# An antibody Fv against a Methanobrevibacter phage-related protein

The target was a phage-related protein from Methanobrevibacter: MSNNYLPKKLEIKYSHQIDGTKSIKLLNGTLLVNNPNPELIDINQIDEEKWIEFWDAVEKIGLWDLEEVYESCTLDGGFTWKIEIEYGNREINSYGANMEPKIIMGDKVYSVLEELYKSIEELISLD

The starting Fv, numbered sequentially along each chain, was: VH: QVQLVQSGAEVKKPGSSVKVSCKASGGSLGAYVVNWVRQAPGQGLEWMGGIVLIFDLINYAQKFQGRVTITADKSTSTAYMELSSLRSEDTAVYYCARRSLIVGKVHPRKEVWGQGTTVTVSS VL: QSVLTQPPSASGTPGQRVTISCSGSSSIMDSSDINWYQQLPGTAPKLLIYDNNKRASGVPDRFSGSKSGTSASLAISGLQSEDEADYYCAATNGNTLPEVFGGGIKLTVL

The predicted pose of the binder on its target:
């Protein structure tokens, strides 16, 4: 019996030329995590409440409405990223190089990628 | 493909309240400004207020302060505007509009408007 | 008593270039970006121009906007009969609340 709070597909990767790679990928019921240390987490060890909080955060930052591609020609100090998620009736396939989606409202600026990784850290923070 | 679907027309008596809903189909409310704008018959557009969920920001036009309440339900992707102490001059079409806060290199900005909700206030 | 002032009407003939104006106090115009909206009879408004001079998605390049001093303008080149509508300017701080509309201008295509 499947749990409706679990994703069908989850892959998030961020690679910085100097600072290295952070990633999380769902493979056969296991989360393969590199953030910053490699871990293997059984997807069912994460409480339903933590999953629901994660999906609420994903909705709040507008992740489902990202464009498919974010790229810049300037590569000095470069980074790449990828987001592939299937959750319920929602899906996203978005990637970029040297450009990231931001939310700007007056003088407030949010990086969508930074907020996503904060949410990942909360999700995988086991007790 | 996002559509804003508003609740149906209403006929109200003076002194009562109306609550208009605005549901986002195929999208979300999180990283958006949702504005409420009305238009009295034969008149121009009048901003009433708006809500931005990610910043916990709600703002009302001074004219409506104290009579208007704007809320949203993230789980249903629905925004609400309630106007109390209705008068005959509140007869208007009420619109919701959604504007993206997300910026990047890729595309010109989109703004989506609901179909409008006619509210008639008569004795 | 709109904070933004627009003339009540304008007219043009098919193929002509017309310019529609919007003005306000320096305090509003210096701190705000100007959006332009088209409203066809019996329909919801449609965003044409945002951030003074940027065309919204799906808007043809014959529509252009500008802002200088205390005035903003919407220019329509190659005027067509379907351009007959009401046009509103609106002042906003980018994506920030609040938003202020001008009184509107009725454009007639003769």
């Amino acid at each position: 019996m499947s749990n409706n709070y679990l994703p069908k597909k989850l892959e998030i990767k961020y690679s910085h030329q100097i600072d290295g790679t952070k990633s999380i990928k769902l493979l056969n019921g296991t989360l393969l995590v590199n953030n910053p240390n490699p871990e293997l987490i059984d997807i069912n060890q994460i409480d339903e409440e933590k999953w629901i909080e994660f999906w609420d955060a994903v909705e709040k930052i507008g992740l489902w409405d990202l464009e498919e591609v974010y790229e810049s020609c300037t590569l000095d100090g470069g980074f790449t990223w990828k987001i592939e998620i299937e959750y319920g009736n929602r899906e996203i396939n978005s990637y970029g190089a040297n450009m990231e989606p931001k939310i700007i409202m007056g003088d407030k600026v949010y990086s969508v990628l930074e907020e996503l990784y904060k949410s990942i850290e909360e999700l995988i923070s086991l007790d | 493909q996002v559509q804003l679907v508003q609740s149906g027309a209403e006929v109200k008596k003076p002194g009562s309240s109306v609550k208009v809903s605005c549901k986002a189909s195929g999208g979300s409310l999180g990283a958006y400004v949702v504005n409420w704008v009305r238009q009295a018959p034969g008149q121009g557009l009048e901003w009433m207020g708006g809500i931005v969920l990610i910043f916990d920001l709600i703002n009302y036009a001074q004219k409506f302060q104290g009579r208007v309440t704007i809320t949203a339900d993230k789980s249903t992707s629905t925004a609400y505007m309630e106007l109390s102490s209705l008068r005959s001059e509140d007869t208007a079409v009420y619109y919701c509009a959604r504007r993206s806060l997300i910026v990047g290199k890729v595309h010109p900005r989109k703004e989506v408007w609901g179909q409008g909700t006619t509210v008639t206030v008569s004795s | 008593q709109s904070v933004l002032t627009q003339p009540p009407s304008a007219s043009g003939t098919p193929g002509q270039r017309v310019t529609i104006s919007c003005s306000g106090s320096s305090s509003i115009m210096d701190s705000s970006d100007i959006n332009w909206y088209q409203q066809l009879p019996g329909t919801a408004p449609k965003l044409l121009i945002y951030d003074n001079n940027k065309r919204a998605s799906g808007v043809p390049d014959r529509f252009s906007g500008s802002k200088s001093g205390t005035s903003a303008s919407l220019a329509i080149s190659g005027l067509q009969s379907e351009d007959e509508a009401d046009y509103y300017c609106a002042a906003t701080n980018g994506n920030t609340l609040p938003e202020v509309f001008g009184g509107g201008i009725k454009l007639t295509v003769l």

Every structure and every effect on binding described here was a computer prediction, not a measurement.

## CDR-H3 and the loops around it

The first mutant carried heavy-chain L101V. In the parent, this CDR-H3 leucine lay against target I103 and M105, and its backbone hydrogen-bonded to that of target I104. The replacement was computed to be unfavorable, and the starting design remained the parent. No reliable bound structure emerged, but valine is shorter and branches closer to the backbone, so it may have failed to reach the same hydrophobic surface.

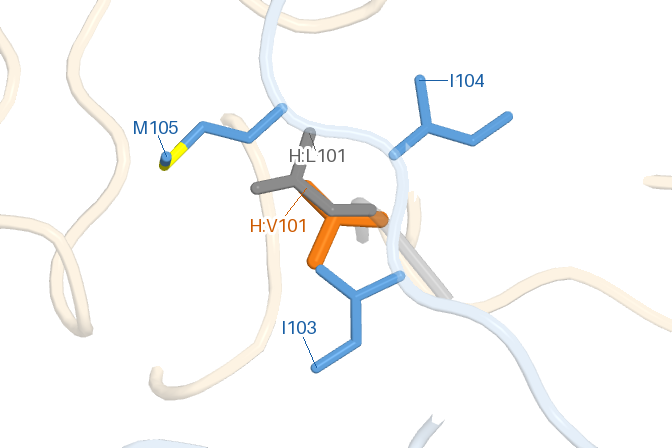
Heavy-chain L101V, with the old side chain in gray, the new one in orange, and target I103, I104 and M105 in blue. Dashes in these pictures mark polar contacts in a single prediction; a bond that most other predictions lack is treated as absent in the text.

The next mutant combined heavy-chain L101Q with heavy-chain S28K in CDR-H1, where the serine touched target E59 and hydrogen-bonded to target D65. This pair was computed to be strongly unfavorable, and its placement on the target was uncertain. Glutamine would bring a polar amide to a greasy patch, while lysine might not fit where serine did. Either could have caused the loss.

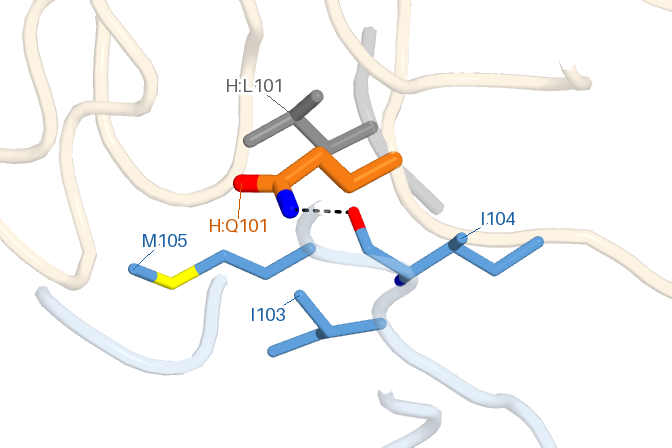
Heavy-chain L101Q beside target I103, I104 and M105.

Heavy-chain L53V and light-chain L97F then changed leucines at the rim of the interface, which only grazed target K60 and M105, respectively. The computed effect was unfavorable. The mutant could not be placed with confidence, and such faint original contacts did not explain the result.

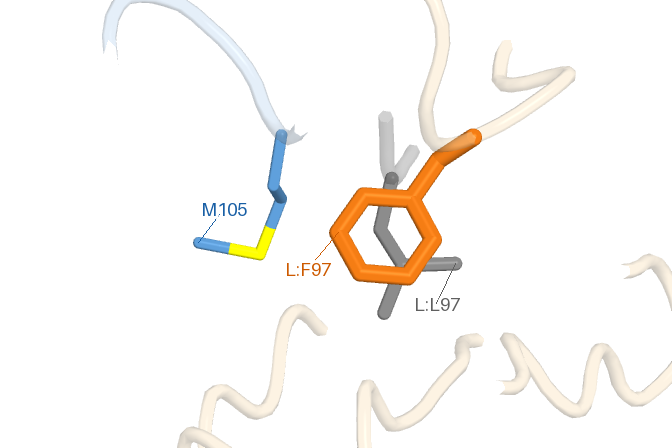
Light-chain L97F near target M105.

Heavy-chain S28D came with light-chain L97Q, again altering the serine beside target E59 and D65 and the leucine near target M105. Together they were computed to be highly unfavorable, with no trustworthy structure to inspect. An aspartate among the target's carboxylates would be expected to meet repulsion, although its effect could not be separated from that of the glutamine.

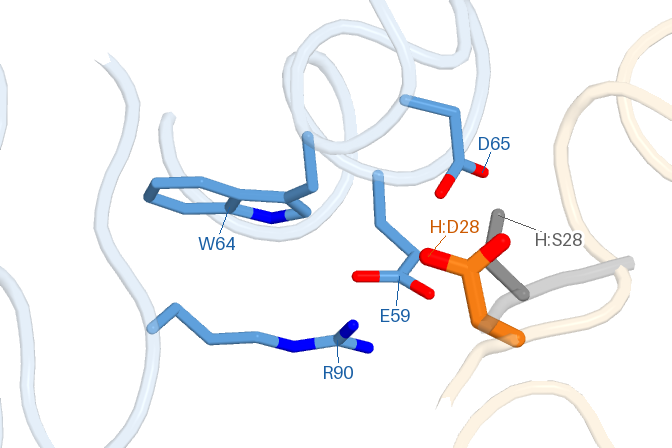
Heavy-chain S28D, laid onto the parent's pose, with target E59, W64, D65 and R90.

Back in CDR-H3, heavy-chain H107F replaced a histidine that rested against target E67 and hydrogen-bonded to it. The change was computed to be unfavorable, so the starting design was still the parent. The new contacts were uncertain, but a phenyl ring cannot donate a hydrogen bond to glutamate, which offered a likely reason.

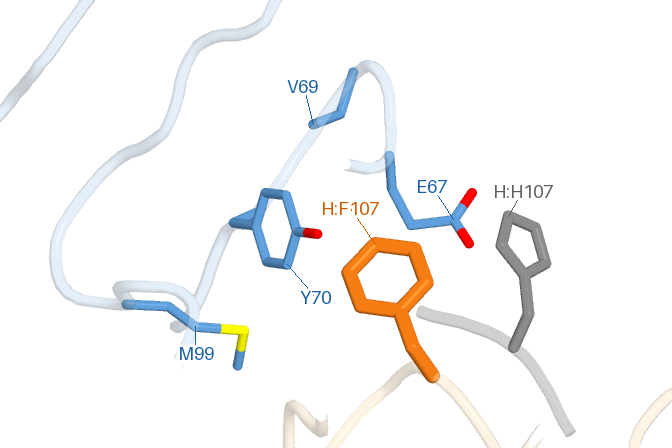
Heavy-chain H107F with target E67, V69, Y70 and M99.

## CDR-H1 and CDR-L3

Heavy-chain Y32H changed a CDR-H1 tyrosine that both touched and hydrogen-bonded to target D65. It was computed to be strongly favorable, and this mutant became the parent.

Histidine kept the same interactions with D65, and the differences appeared elsewhere. The backbones of heavy-chain S28 and L29 gained hydrogen bonds to target D65 and E59, respectively, and heavy-chain I54 reached target I103, while light-chain T96 lost contact with target M105. The smaller ring probably let CDR-H1 settle closer to the acidic surface. A replacement can therefore matter even when its own contacts look unchanged.

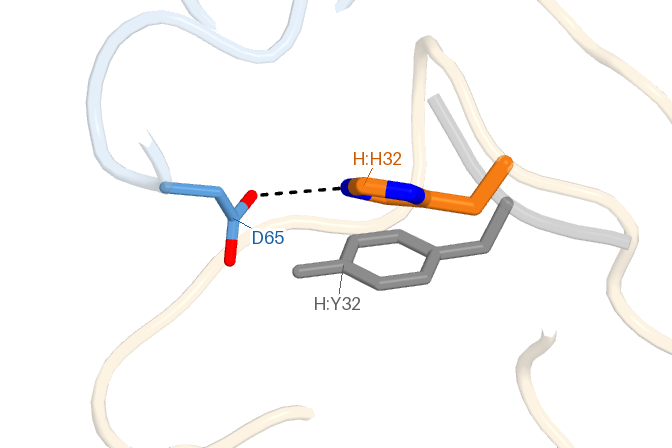
Heavy-chain Y32H beside target D65.

On this parent, light-chain N95D and L97F were made together in CDR-L3. The asparagine hydrogen-bonded to the backbone of target D107, and the leucine brushed target M105. The pair was computed to be favorable, and both replacements were carried forward.

Light-chain D95 bonded to the backbone of target G106 instead, whereas light-chain F97 made no persistent contact with the target. Light-chain T96 returned to target M105 as heavy-chain L57 left it, and heavy-chain H107 kept its hydrogen bond to target E67 but no longer rested against it. CDR-L3 may have found a better seat. Since L97F had also appeared in an unfavorable pair, it was tempting to credit N95D, but neither was tested alone.

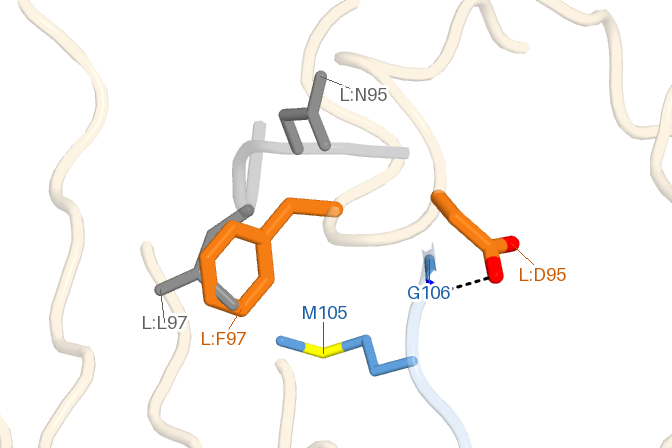
Light-chain N95D and L97F near target M105 and G106, with the old binder laid onto the new pose.

Heavy-chain G27Y put a large ring on a CDR-H1 glycine whose backbone hydrogen-bonded to target R90. The computed outcome was strongly unfavorable, and the parent was kept. No dependable structure was obtained. Glycine takes little room and adopts backbone angles that other residues resist, so tyrosine may have crowded or distorted the loop.

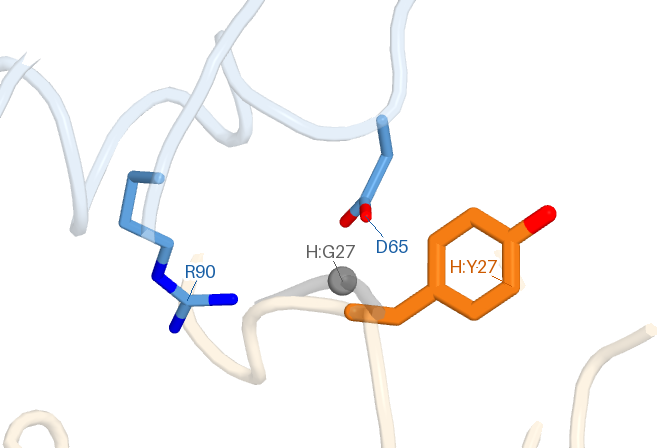
Heavy-chain G27Y with target D65 and R90.

## Across CDR-H3 and CDR-H1

Heavy-chain R99F replaced a CDR-H3 arginine that had only a glancing contact with target M105. It was computed to be highly unfavorable. The phenylalanine found no lasting partner on the target, and the losses fell in CDR-H1: heavy-chain L29 and H32 gave up their hydrogen bonds to target E59 and D65, and heavy-chain A31 came away from target I61. This suggested that the arginine helped to position the neighboring loop.

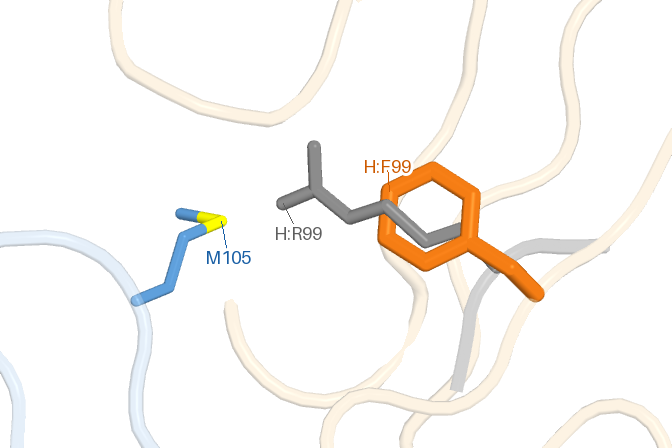
Heavy-chain R99F near target M105.

Heavy-chain L29V shortened a residue that met target E59 through a backbone hydrogen bond. The effect was computed to be strongly unfavorable. Valine only skimmed E59, and light-chain D95 lost its bond to target G106. New contacts from heavy-chain S28, L57 and K74 to target E59, M105 and K60, respectively, did not compensate. The leucine side chain probably supported the loop shape that presented its backbone to the target.

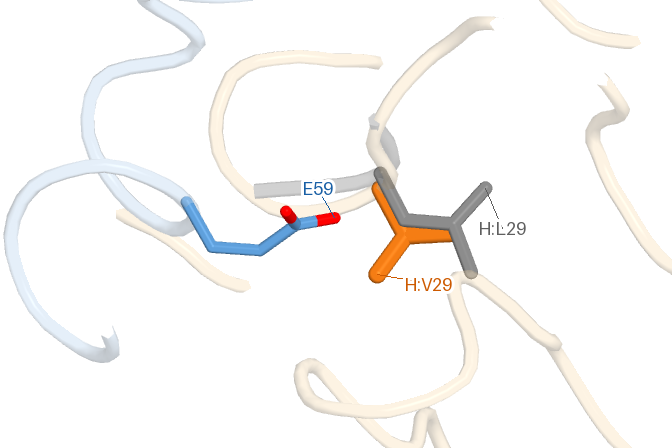
Heavy-chain L29V beside target E59.

Heavy-chain H107F was then tried on the current parent, where the histidine still hydrogen-bonded to target E67. Once again it was computed to be unfavorable, and the parent stayed the same. This time the contacts could be read: phenylalanine lay against E67 without the hydrogen bond, and heavy-chain L57 regained target M105. The agreement between the two backgrounds suggested that histidine's polar nitrogens mattered more than ring contact alone.

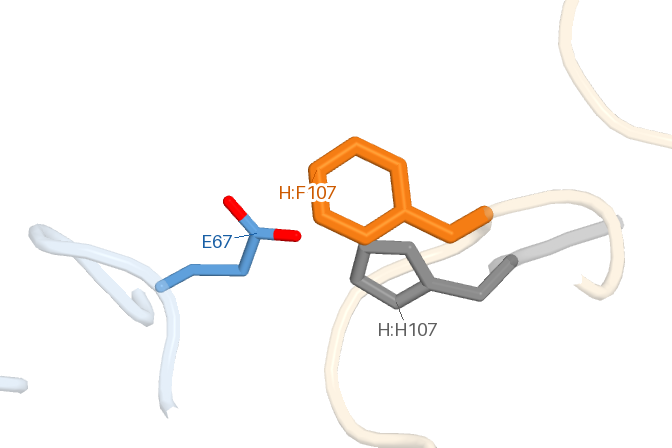
Heavy-chain H107F beside target E67.

## CDR-H2 and neighboring loops

Heavy-chain G30R was paired with heavy-chain I54A. The glycine lay just within reach of target E59 and K60, while the CDR-H2 isoleucine nestled against target K60, I61 and I103. This mutant was computed to be strongly unfavorable, and its binding geometry was unresolved. Alanine would remove hydrophobic contact, and arginine might disturb CDR-H1, but their shares of the loss were unknown.

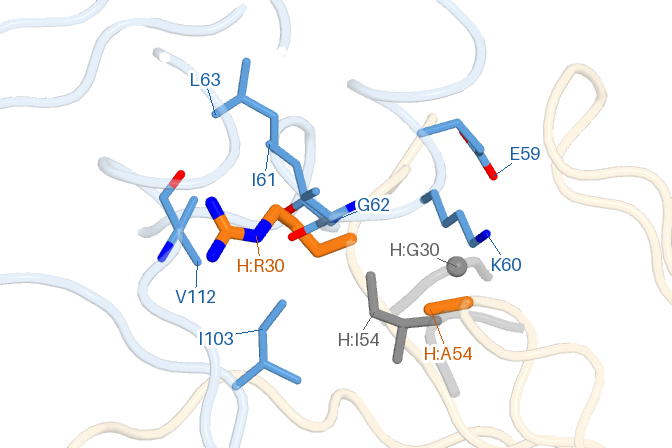
Heavy-chain I54A and G30R, laid onto the parent's pose, with target residues including E59, K60, I61 and I103.

Heavy-chain I54F changed that same isoleucine alone, at its site against target K60, I61 and I103. The replacement was computed to be favorable and gave the new parent.

The ring kept target I61 and I103, left K60, and extended to target Y110 and E115. Heavy-chain G30 gained a hydrogen bond between its backbone and that of target E59, and heavy-chain K74 met target K60. Meanwhile, heavy-chain L101 and V103 eased off target I103 and K102, respectively. The larger hydrophobic side chain probably filled this part of the surface well enough to outweigh those losses.

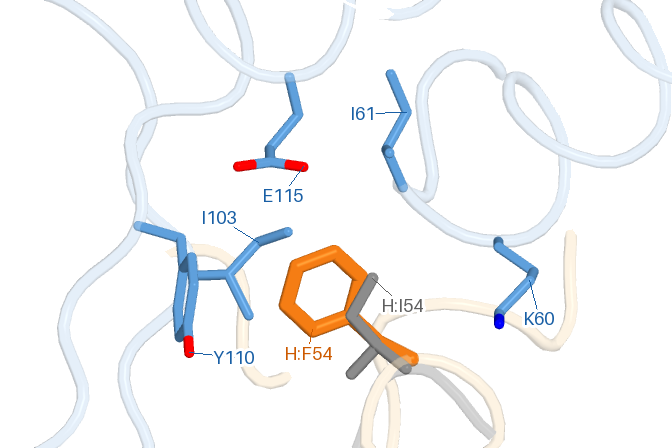
Heavy-chain I54F among target K60, I61, I103, Y110 and E115.

Light-chain D95E lengthened the aspartate that hydrogen-bonded to the backbone of target G106. It was computed to be essentially neutral, and the parent was retained. Glutamate made only slight contact with G106, which suggested that this particular hydrogen bond contributed little.

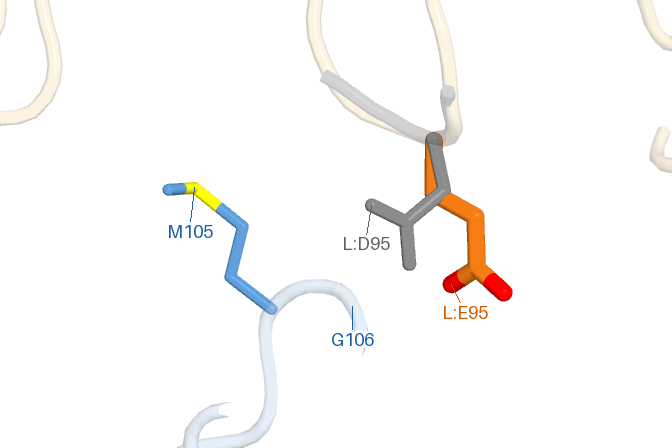
Light-chain D95E near target M105 and G106.

## The whole interface

The best design carried heavy-chain Y32H and I54F with light-chain N95D and L97F, and was computed to be far more favorable than the start. Its sequence was: VH: QVQLVQSGAEVKKPGSSVKVSCKASGGSLGAHVVNWVRQAPGQGLEWMGGIVLFFDLINYAQKFQGRVTITADKSTSTAYMELSSLRSEDTAVYYCARRSLIVGKVHPRKEVWGQGTTVTVSS VL: QSVLTQPPSASGTPGQRVTISCSGSSSIMDSSDINWYQQLPGTAPKLLIYDNNKRASGVPDRFSGSKSGTSASLAISGLQSEDEADYYCAATNGDTFPEVFGGGIKLTVL

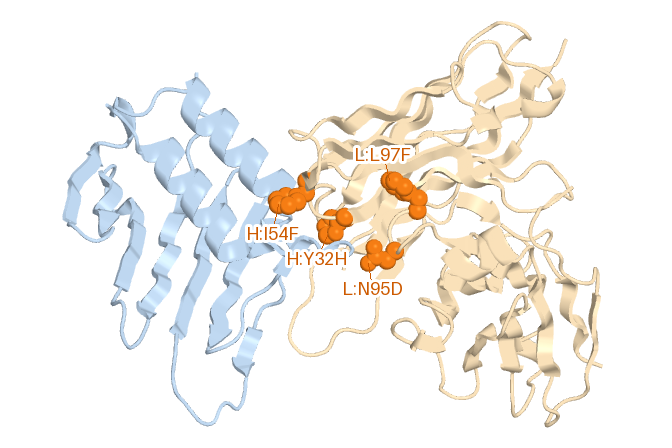
The final complex, with the target in pale blue, the binder in pale orange, and side chains that differ from the start as orange spheres.

The predictions favored a binder that covered the hydrophobic surface of target I61, I103, M105 and Y110 with large nonpolar side chains. Phenylalanine was preferred at heavy-chain position 54, alongside the unchanged heavy-chain F55. Leucine was preferred to valine at heavy-chain position 101, where CDR-H3 paired its backbone with the target strand at K102 and I104.

Against target D65 and E67, the predictions favored compact hydrogen-bonding rings, with histidine at heavy-chain positions 32 and 107. They also favored keeping heavy-chain G27, L29 and R99, probably to hold CDR-H1 against target E59, D65 and R90. In the light chain, D95 and F97 were favorable as a pair, and glutamate served about equally well at position 95.

The changes to avoid were added bulk at heavy-chain G27, valine in place of heavy-chain L29 or L101, and a nonpolar ring in place of heavy-chain R99 or H107. Charged residues at heavy-chain positions 28 and 30, and alanine at heavy-chain position 54, also warranted caution, although they were tested only alongside other replacements.